# Reading a helical minibinder interface on MraZ

The target is the transcriptional regulator MraZ from a candidate-phyla bacterium, and the sequence shown may be one domain of it.

Target sequence: MFLGEYKHNLTKGNRLALPSKVRNEIETSEIVLARGFEACILGYQKSTWEEISKTELAKPVSEMEARKIRRQLFSGAILIEIDQQGRVVVPKNLLGYAKIKDEAMVIGAGDHFEIWDSLTWKNYKEENYGSP

Starting binder sequence, a minibinder: SIKQMREYLRLARNAKTLEEAQDALLDLIAALFQGGALTPREASDFVLDLARAGNNGDEEQLREIMHELERRANAYAREMRRRGIGH

Every structure and every binding outcome in these notes is computed from a modelled interface; none is measured.

## 1. p.Val47Ile

Round 1 makes the substitution p.Val47Ile on helix 3 of the binder. Predicted affinity is essentially unchanged, so the working design stays as it is. Val47 rests against target Leu57 and Phe74, and isoleucine keeps both contacts. Nearby, binder Ala51 also gains a contact with target Ala77. The likely reason for the small effect is that one nonpolar, branched side chain replaces another of nearly the same size.

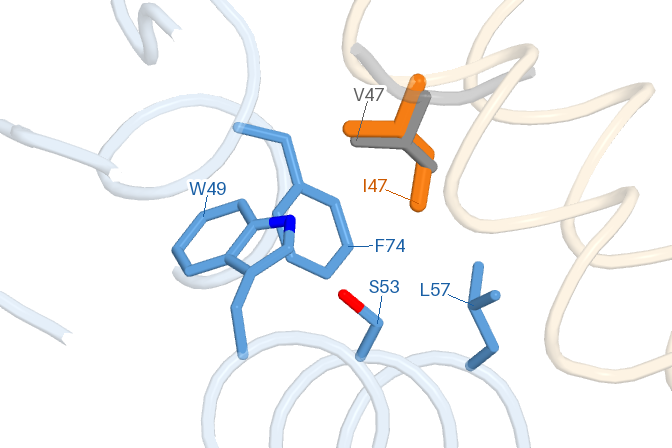
Close-up of p.Val47Ile, with the old side chain in gray, the new one in orange and target residues Trp49, Ser53, Leu57 and Phe74 in blue. Dashes in these pictures mark polar contacts in a single prediction; only those that persist from model to model count as bonds in the text.

## 2. p.Asp23Phe

Round 2 tests p.Asp23Phe on helix 2. Predicted binding is stronger, and the substitution is carried forward. In the model, Asp23 touches target Arg71 and forms a salt bridge with it. Phenylalanine gives up that charge pairing but still lies against Arg71. A large aromatic ring can cover more of the long arginine side chain, which may outweigh the lost salt bridge, especially as binder Asp27 also pairs with Arg71.

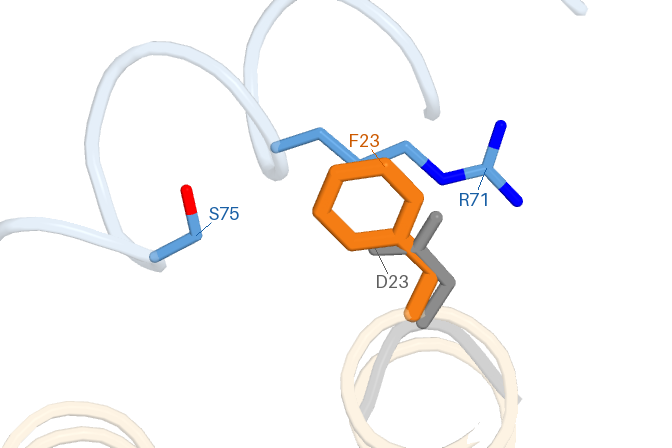
Close-up of p.Asp23Phe, with target residues Arg71 and Ser75.

## 3. p.Leu26Ala

In round 3, p.Leu26Ala shortens a side chain in the middle of helix 2. The substitution is predicted to weaken binding by a large margin, and the working design keeps leucine. Leu26 reaches target Arg70, Arg71 and Phe74; alanine holds none of these contacts. The simplest inference is that alanine is too small to fill the space, leaving the nonpolar surface of Phe74 without its partner here.

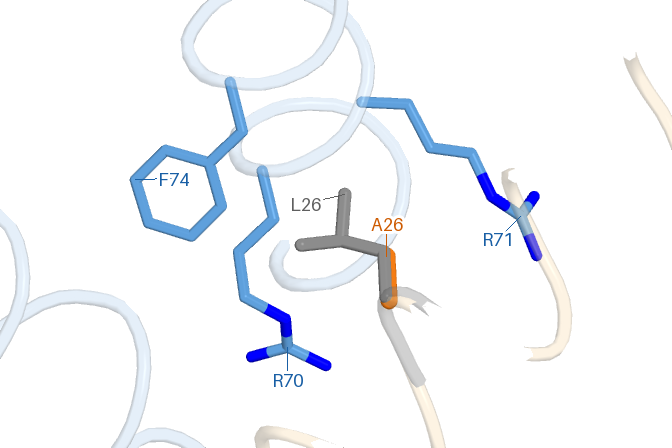
Close-up of p.Leu26Ala, with target residues Arg70, Arg71 and Phe74.

## 4. p.Ala43Ile

Round 4 places a larger residue on helix 3 with p.Ala43Ile. Predicted affinity falls sharply, and Ala43 is retained. The alanine only grazes target Leu57, whereas isoleucine presses on both Ser53 and Leu57. Binder Pro40 also picks up target Lys54. Yet binder Ile29 and Val47 both lose their contacts with Leu57. The added bulk probably crowds the site, so that new contacts come at the expense of established ones.

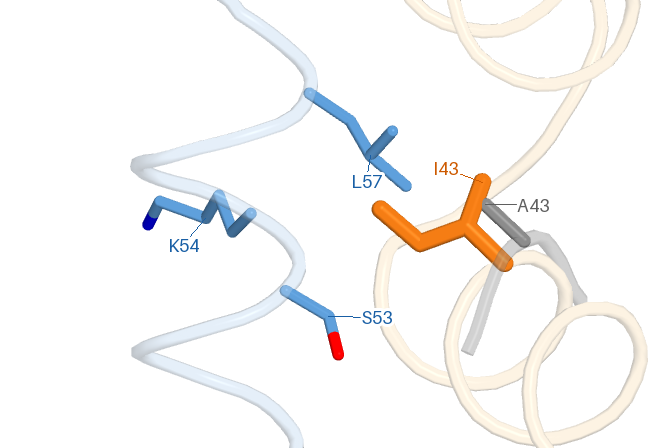
Close-up of p.Ala43Ile, with target residues Ser53, Lys54 and Leu57.

## 5. p.Phe33His

The substitution in round 5 is p.Phe33His, on helix 2. It is expected to reduce affinity, so phenylalanine stays. Phe33 touches target Lys54, Leu57 and Ala58. Histidine keeps the first two but loses Ala58, while binder Pro40 gains a contact with Lys54. Histidine is still aromatic, but it is smaller and more polar, which plausibly suits the nonpolar side chains of Leu57 and Ala58 less well.

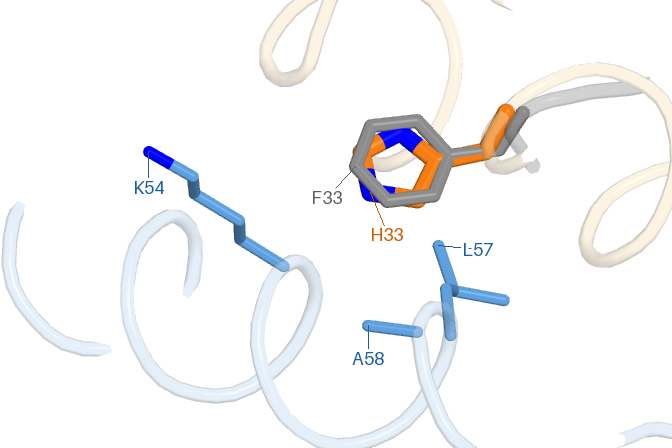
Close-up of p.Phe33His, with target residues Lys54, Leu57 and Ala58.

## 6. p.Glu64Arg

Round 6 reverses a charge on helix 4 with p.Glu64Arg. The prediction shows no real change in binding, and the working design is kept. Neither glutamate nor arginine has a lasting contact with the target. The only difference listed at the interface is a contact between binder Pro40 and target Lys54. Position 64 appears to lie too far from the target for its side chain to matter much.

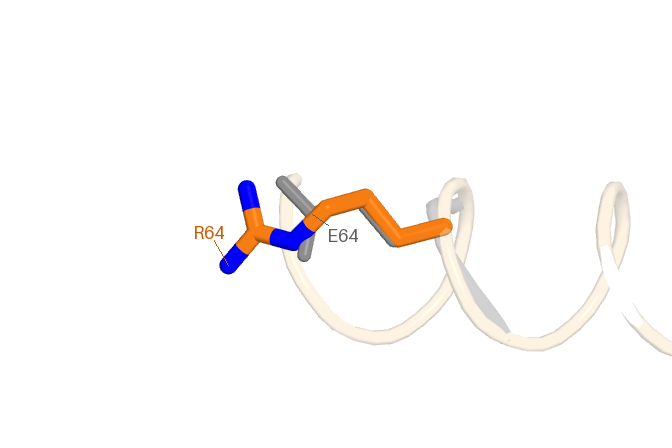
Close-up of p.Glu64Arg, where no target residue is close enough to be drawn.

## 7. p.Tyr8Phe

Round 7 removes one hydroxyl group from helix 1 with p.Tyr8Phe. The change is predicted to strengthen binding and joins p.Asp23Phe in the working design. Both tyrosine and phenylalanine lie against target Val61. Two contacts appear elsewhere: binder Gln4 with Val61, and binder Ala30 with target Arg70. Phenylalanine may suit this spot better because it has no polar group to place beside a nonpolar valine.

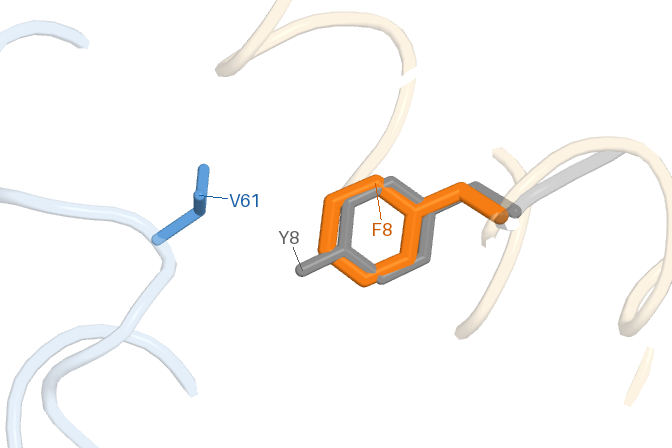
Close-up of p.Tyr8Phe, with target residue Val61.

## 8. p.Ala43Val

Round 8 returns to helix 3 with p.Ala43Val, a smaller enlargement than isoleucine. Predicted binding is much weaker, and alanine remains. Valine makes a firmer contact with target Leu57 than alanine does, but binder Ile29 loses its hold on that same leucine. Contacts from binder Gln4 to Val61 and from binder Ala30 to Arg70 also disappear. As with isoleucine, the likely problem is crowding: even modest extra bulk seems to disturb the neighbors.

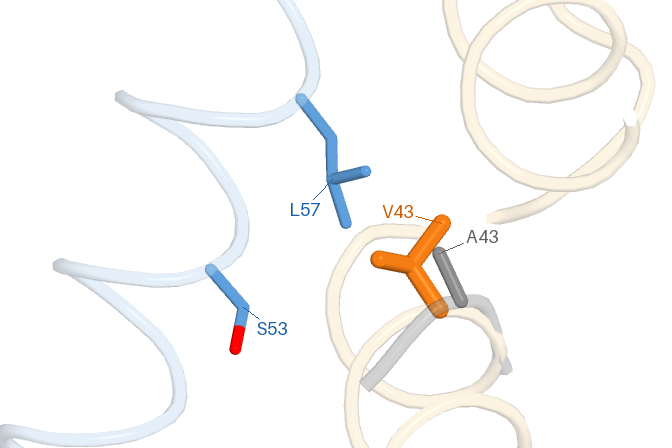
Close-up of p.Ala43Val, with target residues Ser53 and Leu57.

## 9. p.Arg41Pro

On helix 3, round 9 makes the substitution p.Arg41Pro. Predicted affinity holds about level, so arginine is not replaced. Arg41 forms a salt bridge with target Glu50, but it also sits near target Lys46, which carries the same positive charge. Proline has no lasting contact with the target. One reading is that the attraction to Glu50 is partly offset by repulsion from Lys46, so that losing both costs little.

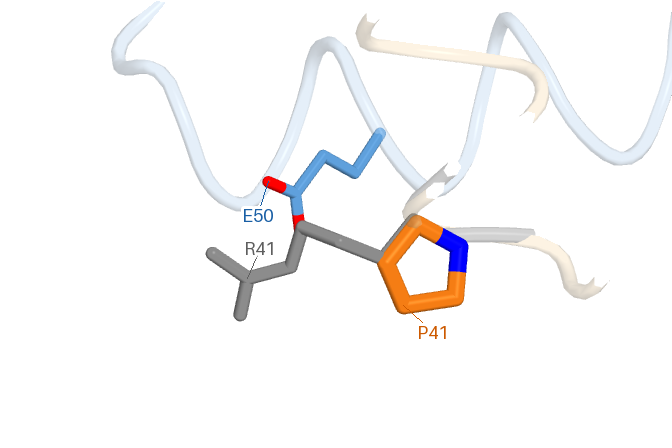
Close-up of p.Arg41Pro, with target residue Glu50.

## 10. p.Ile29Phe

Round 10 introduces an aromatic ring on helix 2 with p.Ile29Phe. The substitution is predicted to weaken binding, and the working design keeps isoleucine. Both side chains touch target Leu57, but with phenylalanine in place, binder Val47 no longer does. The larger ring probably takes up room on a leucine that several binder residues share.

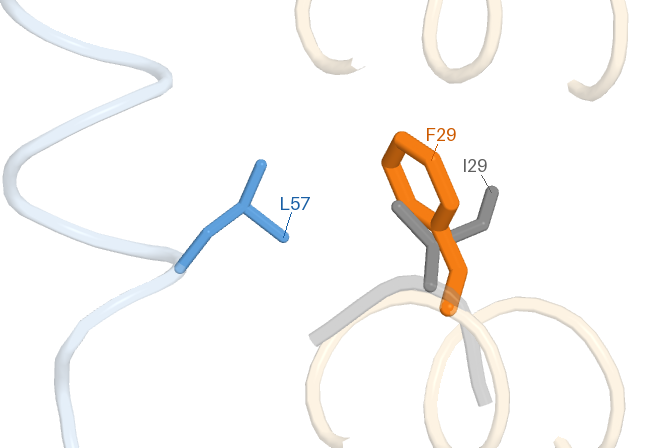
Close-up of p.Ile29Phe, with target residue Leu57.

## 11. p.Leu26Ile

Position 26 on helix 2 comes up again in round 11, this time as p.Leu26Ile. Predicted binding is about the same, and leucine stays. Leu26 contacts target Arg70, Arg71 and Phe74; isoleucine keeps Arg70 and Phe74 and exchanges Arg71 for Ser75. Isoleucine matches leucine in size and nonpolar character, which likely explains why it is tolerated where the much smaller alanine is not.

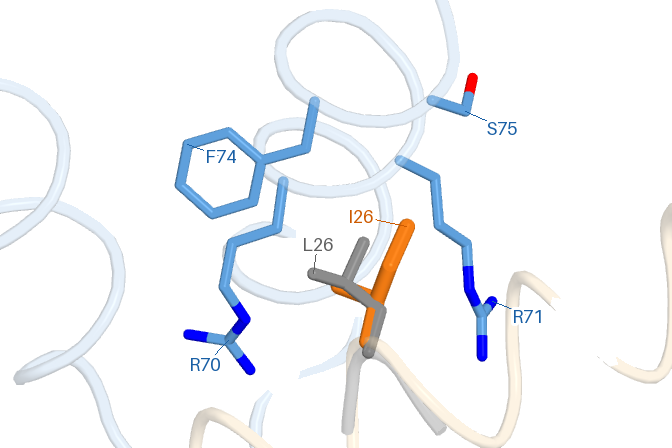
Close-up of p.Leu26Ile, with target residues Arg70, Arg71, Phe74 and Ser75.

## 12. p.Arg41Gln

Round 12 replaces the same helix 3 arginine with a neutral polar residue, p.Arg41Gln. No meaningful change in affinity is predicted, and the working design is untouched. The salt bridge with target Glu50 is gone, and glutamine makes only slight contact with that residue. This fits the proline result: the charge pairing at position 41 seems to add little overall, perhaps because target Lys46 is close by.

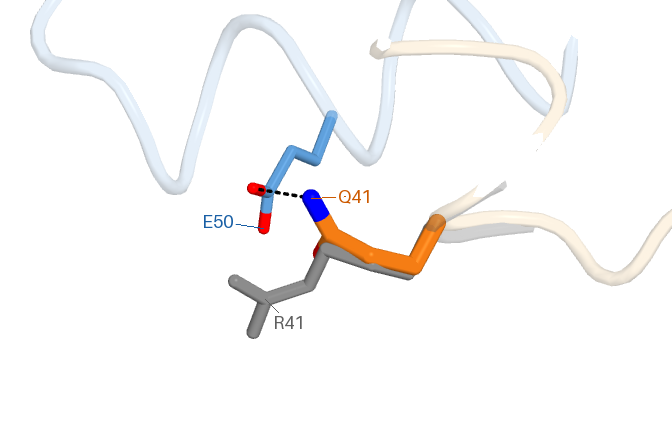
Close-up of p.Arg41Gln, with target residue Glu50.

## 13. p.Gln22Glu

Round 13 tries p.Gln22Glu on helix 2. The model predicts roughly equal binding, so glutamine is kept. The Gln22 side chain hydrogen-bonds to the backbone of target Ser75. Glutamate loses that hydrogen bond but remains in contact with Ser75. The two side chains are nearly the same size, which may preserve the contact; the listed contacts do not show what makes up for the lost hydrogen bond.

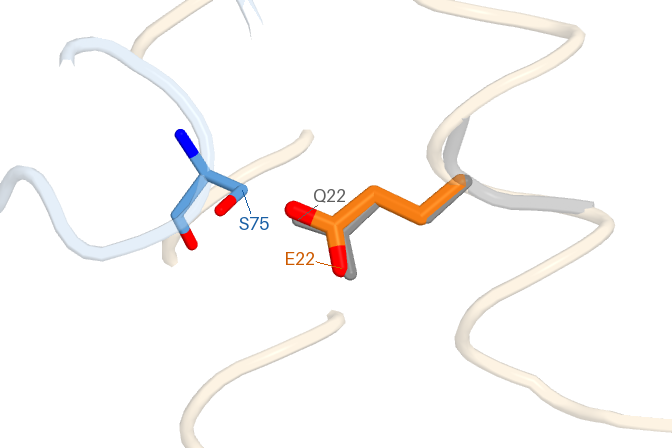
Close-up of p.Gln22Glu, with target residue Ser75.

## 14. p.Phe33Glu

In round 14, p.Phe33Glu puts a negative charge at a position on helix 2 already tested with histidine. Predicted affinity drops steeply, and phenylalanine remains. Its contacts with target Lys54, Leu57 and Ala58 shrink to a faint touch on Leu57, and binder Ala30 loses Arg70. A charged side chain is a poor match for nonpolar Leu57 and Ala58, and the nearby positive charge of Lys54 evidently does not compensate in the prediction.

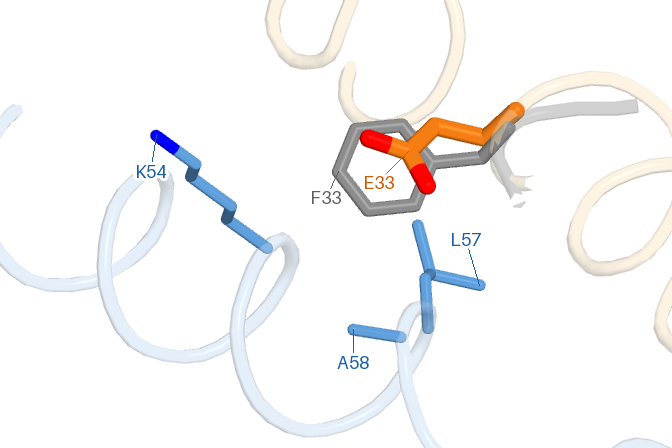
Close-up of p.Phe33Glu, with target residues Lys54, Leu57 and Ala58.

## 15. p.Val47Phe

Round 15 enlarges a helix 3 side chain with p.Val47Phe. This is expected to reduce affinity greatly, so valine stays. Phenylalanine still touches target Leu57 and Phe74, as valine does. However, binder Ile29 loses Leu57 and binder Phe33 loses Ala58. Isoleucine fits here without penalty, so the trouble is more likely the size of the ring than nonpolar character.

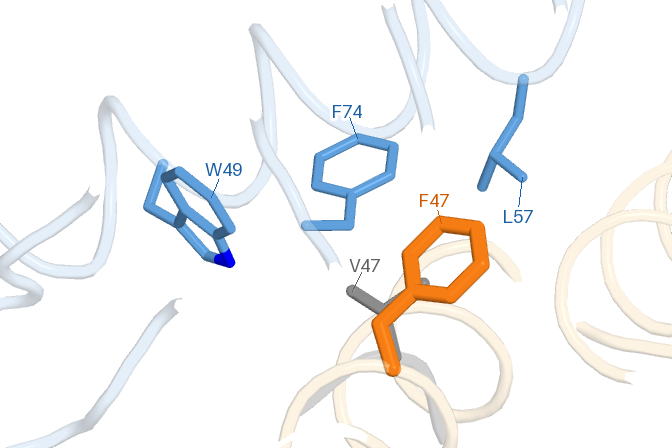
Close-up of p.Val47Phe, with target residues Trp49, Leu57 and Phe74.

## 16. p.Ala30Asn

Round 16 makes the helix 2 substitution p.Ala30Asn. Predicted binding is far weaker, and the working design keeps alanine. This happens even though asparagine gains hydrogen bonds to target Arg70 and to the backbone of Leu57, along with contacts to Leu57 and Val61. Around it, binder Gln4 loses Val61, Asp27 trades Arg67 for Val61, and Gln34 exchanges its packing against Ala58 for a hydrogen bond to that residue's backbone. A larger, polar side chain may disturb this region more than its new bonds repay.

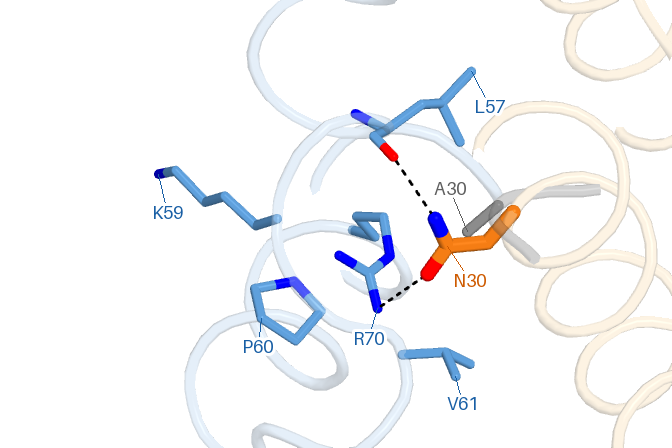
Close-up of p.Ala30Asn, with target residues Leu57, Lys59, Pro60, Val61 and Arg70.

## 17. p.Ala31Leu

Round 17 tests p.Ala31Leu, next door on helix 2. Predicted binding is stronger, and the substitution enters the working design. Ala31 scarcely meets target Val61, while leucine makes a solid contact with it. Binder Asp27 gains a salt bridge with Arg70, and Ala30 moves from Arg70 to Leu57, although Gln4 loses Val61. The added nonpolar surface against valine is a plausible source of the gain.

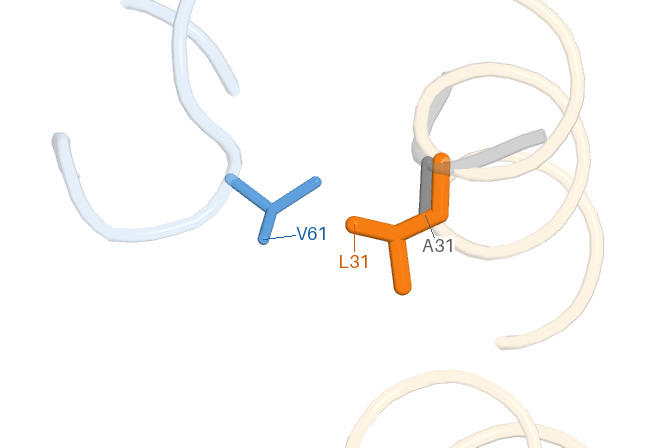
Close-up of p.Ala31Leu, with target residue Val61.

## The final design

The best design carries p.Tyr8Phe + p.Asp23Phe + p.Ala31Leu, and its predicted binding is far stronger than that of the starting binder.

Final binder sequence: SIKQMREFLRLARNAKTLEEAQFALLDLIALLFQGGALTPREASDFVLDLARAGNNGDEEQLREIMHELERRANAYAREMRRRGIGH

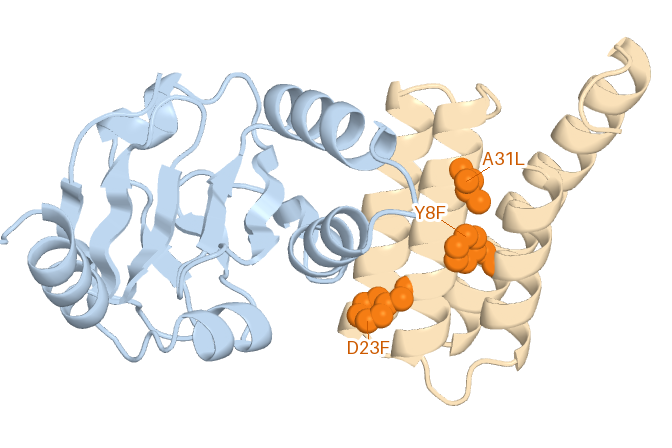
The whole final complex, with the target in pale blue, the binder in pale orange and the side chains that differ from the start as orange spheres.

## What this target wants from a binder

The predictions favor a nonpolar core centered on target Leu57, Phe74 and Val61. Binder position 26 needs a mid-sized nonpolar side chain: leucine or isoleucine serves, alanine does not. Position 33 favors phenylalanine over histidine and, more strongly, over glutamate. Position 47 accepts valine or isoleucine but not phenylalanine, and position 29 prefers isoleucine to phenylalanine. Near Val61, phenylalanine at position 8 and leucine at position 31 are both favored.

Space matters as much as greasiness. Position 43 is best left as alanine, since both larger nonpolar residues tested there are predicted to be costly. Alanine is also favored over asparagine at position 30, though a single variant cannot separate the effect of size from that of polarity.

Around the target's arginines, phenylalanine at position 23 is favored over aspartate, while Asp27 supplies salt bridges to Arg70 and Arg71 in the final model. Polar contacts at the edge look more replaceable: changes at positions 22 and 41 leave predicted binding about level despite lost bonds. The advice, then, is to fill the nonpolar patches with side chains that fit, avoid crowding Leu57, and not assume that an added contact or hydrogen bond will improve predicted affinity.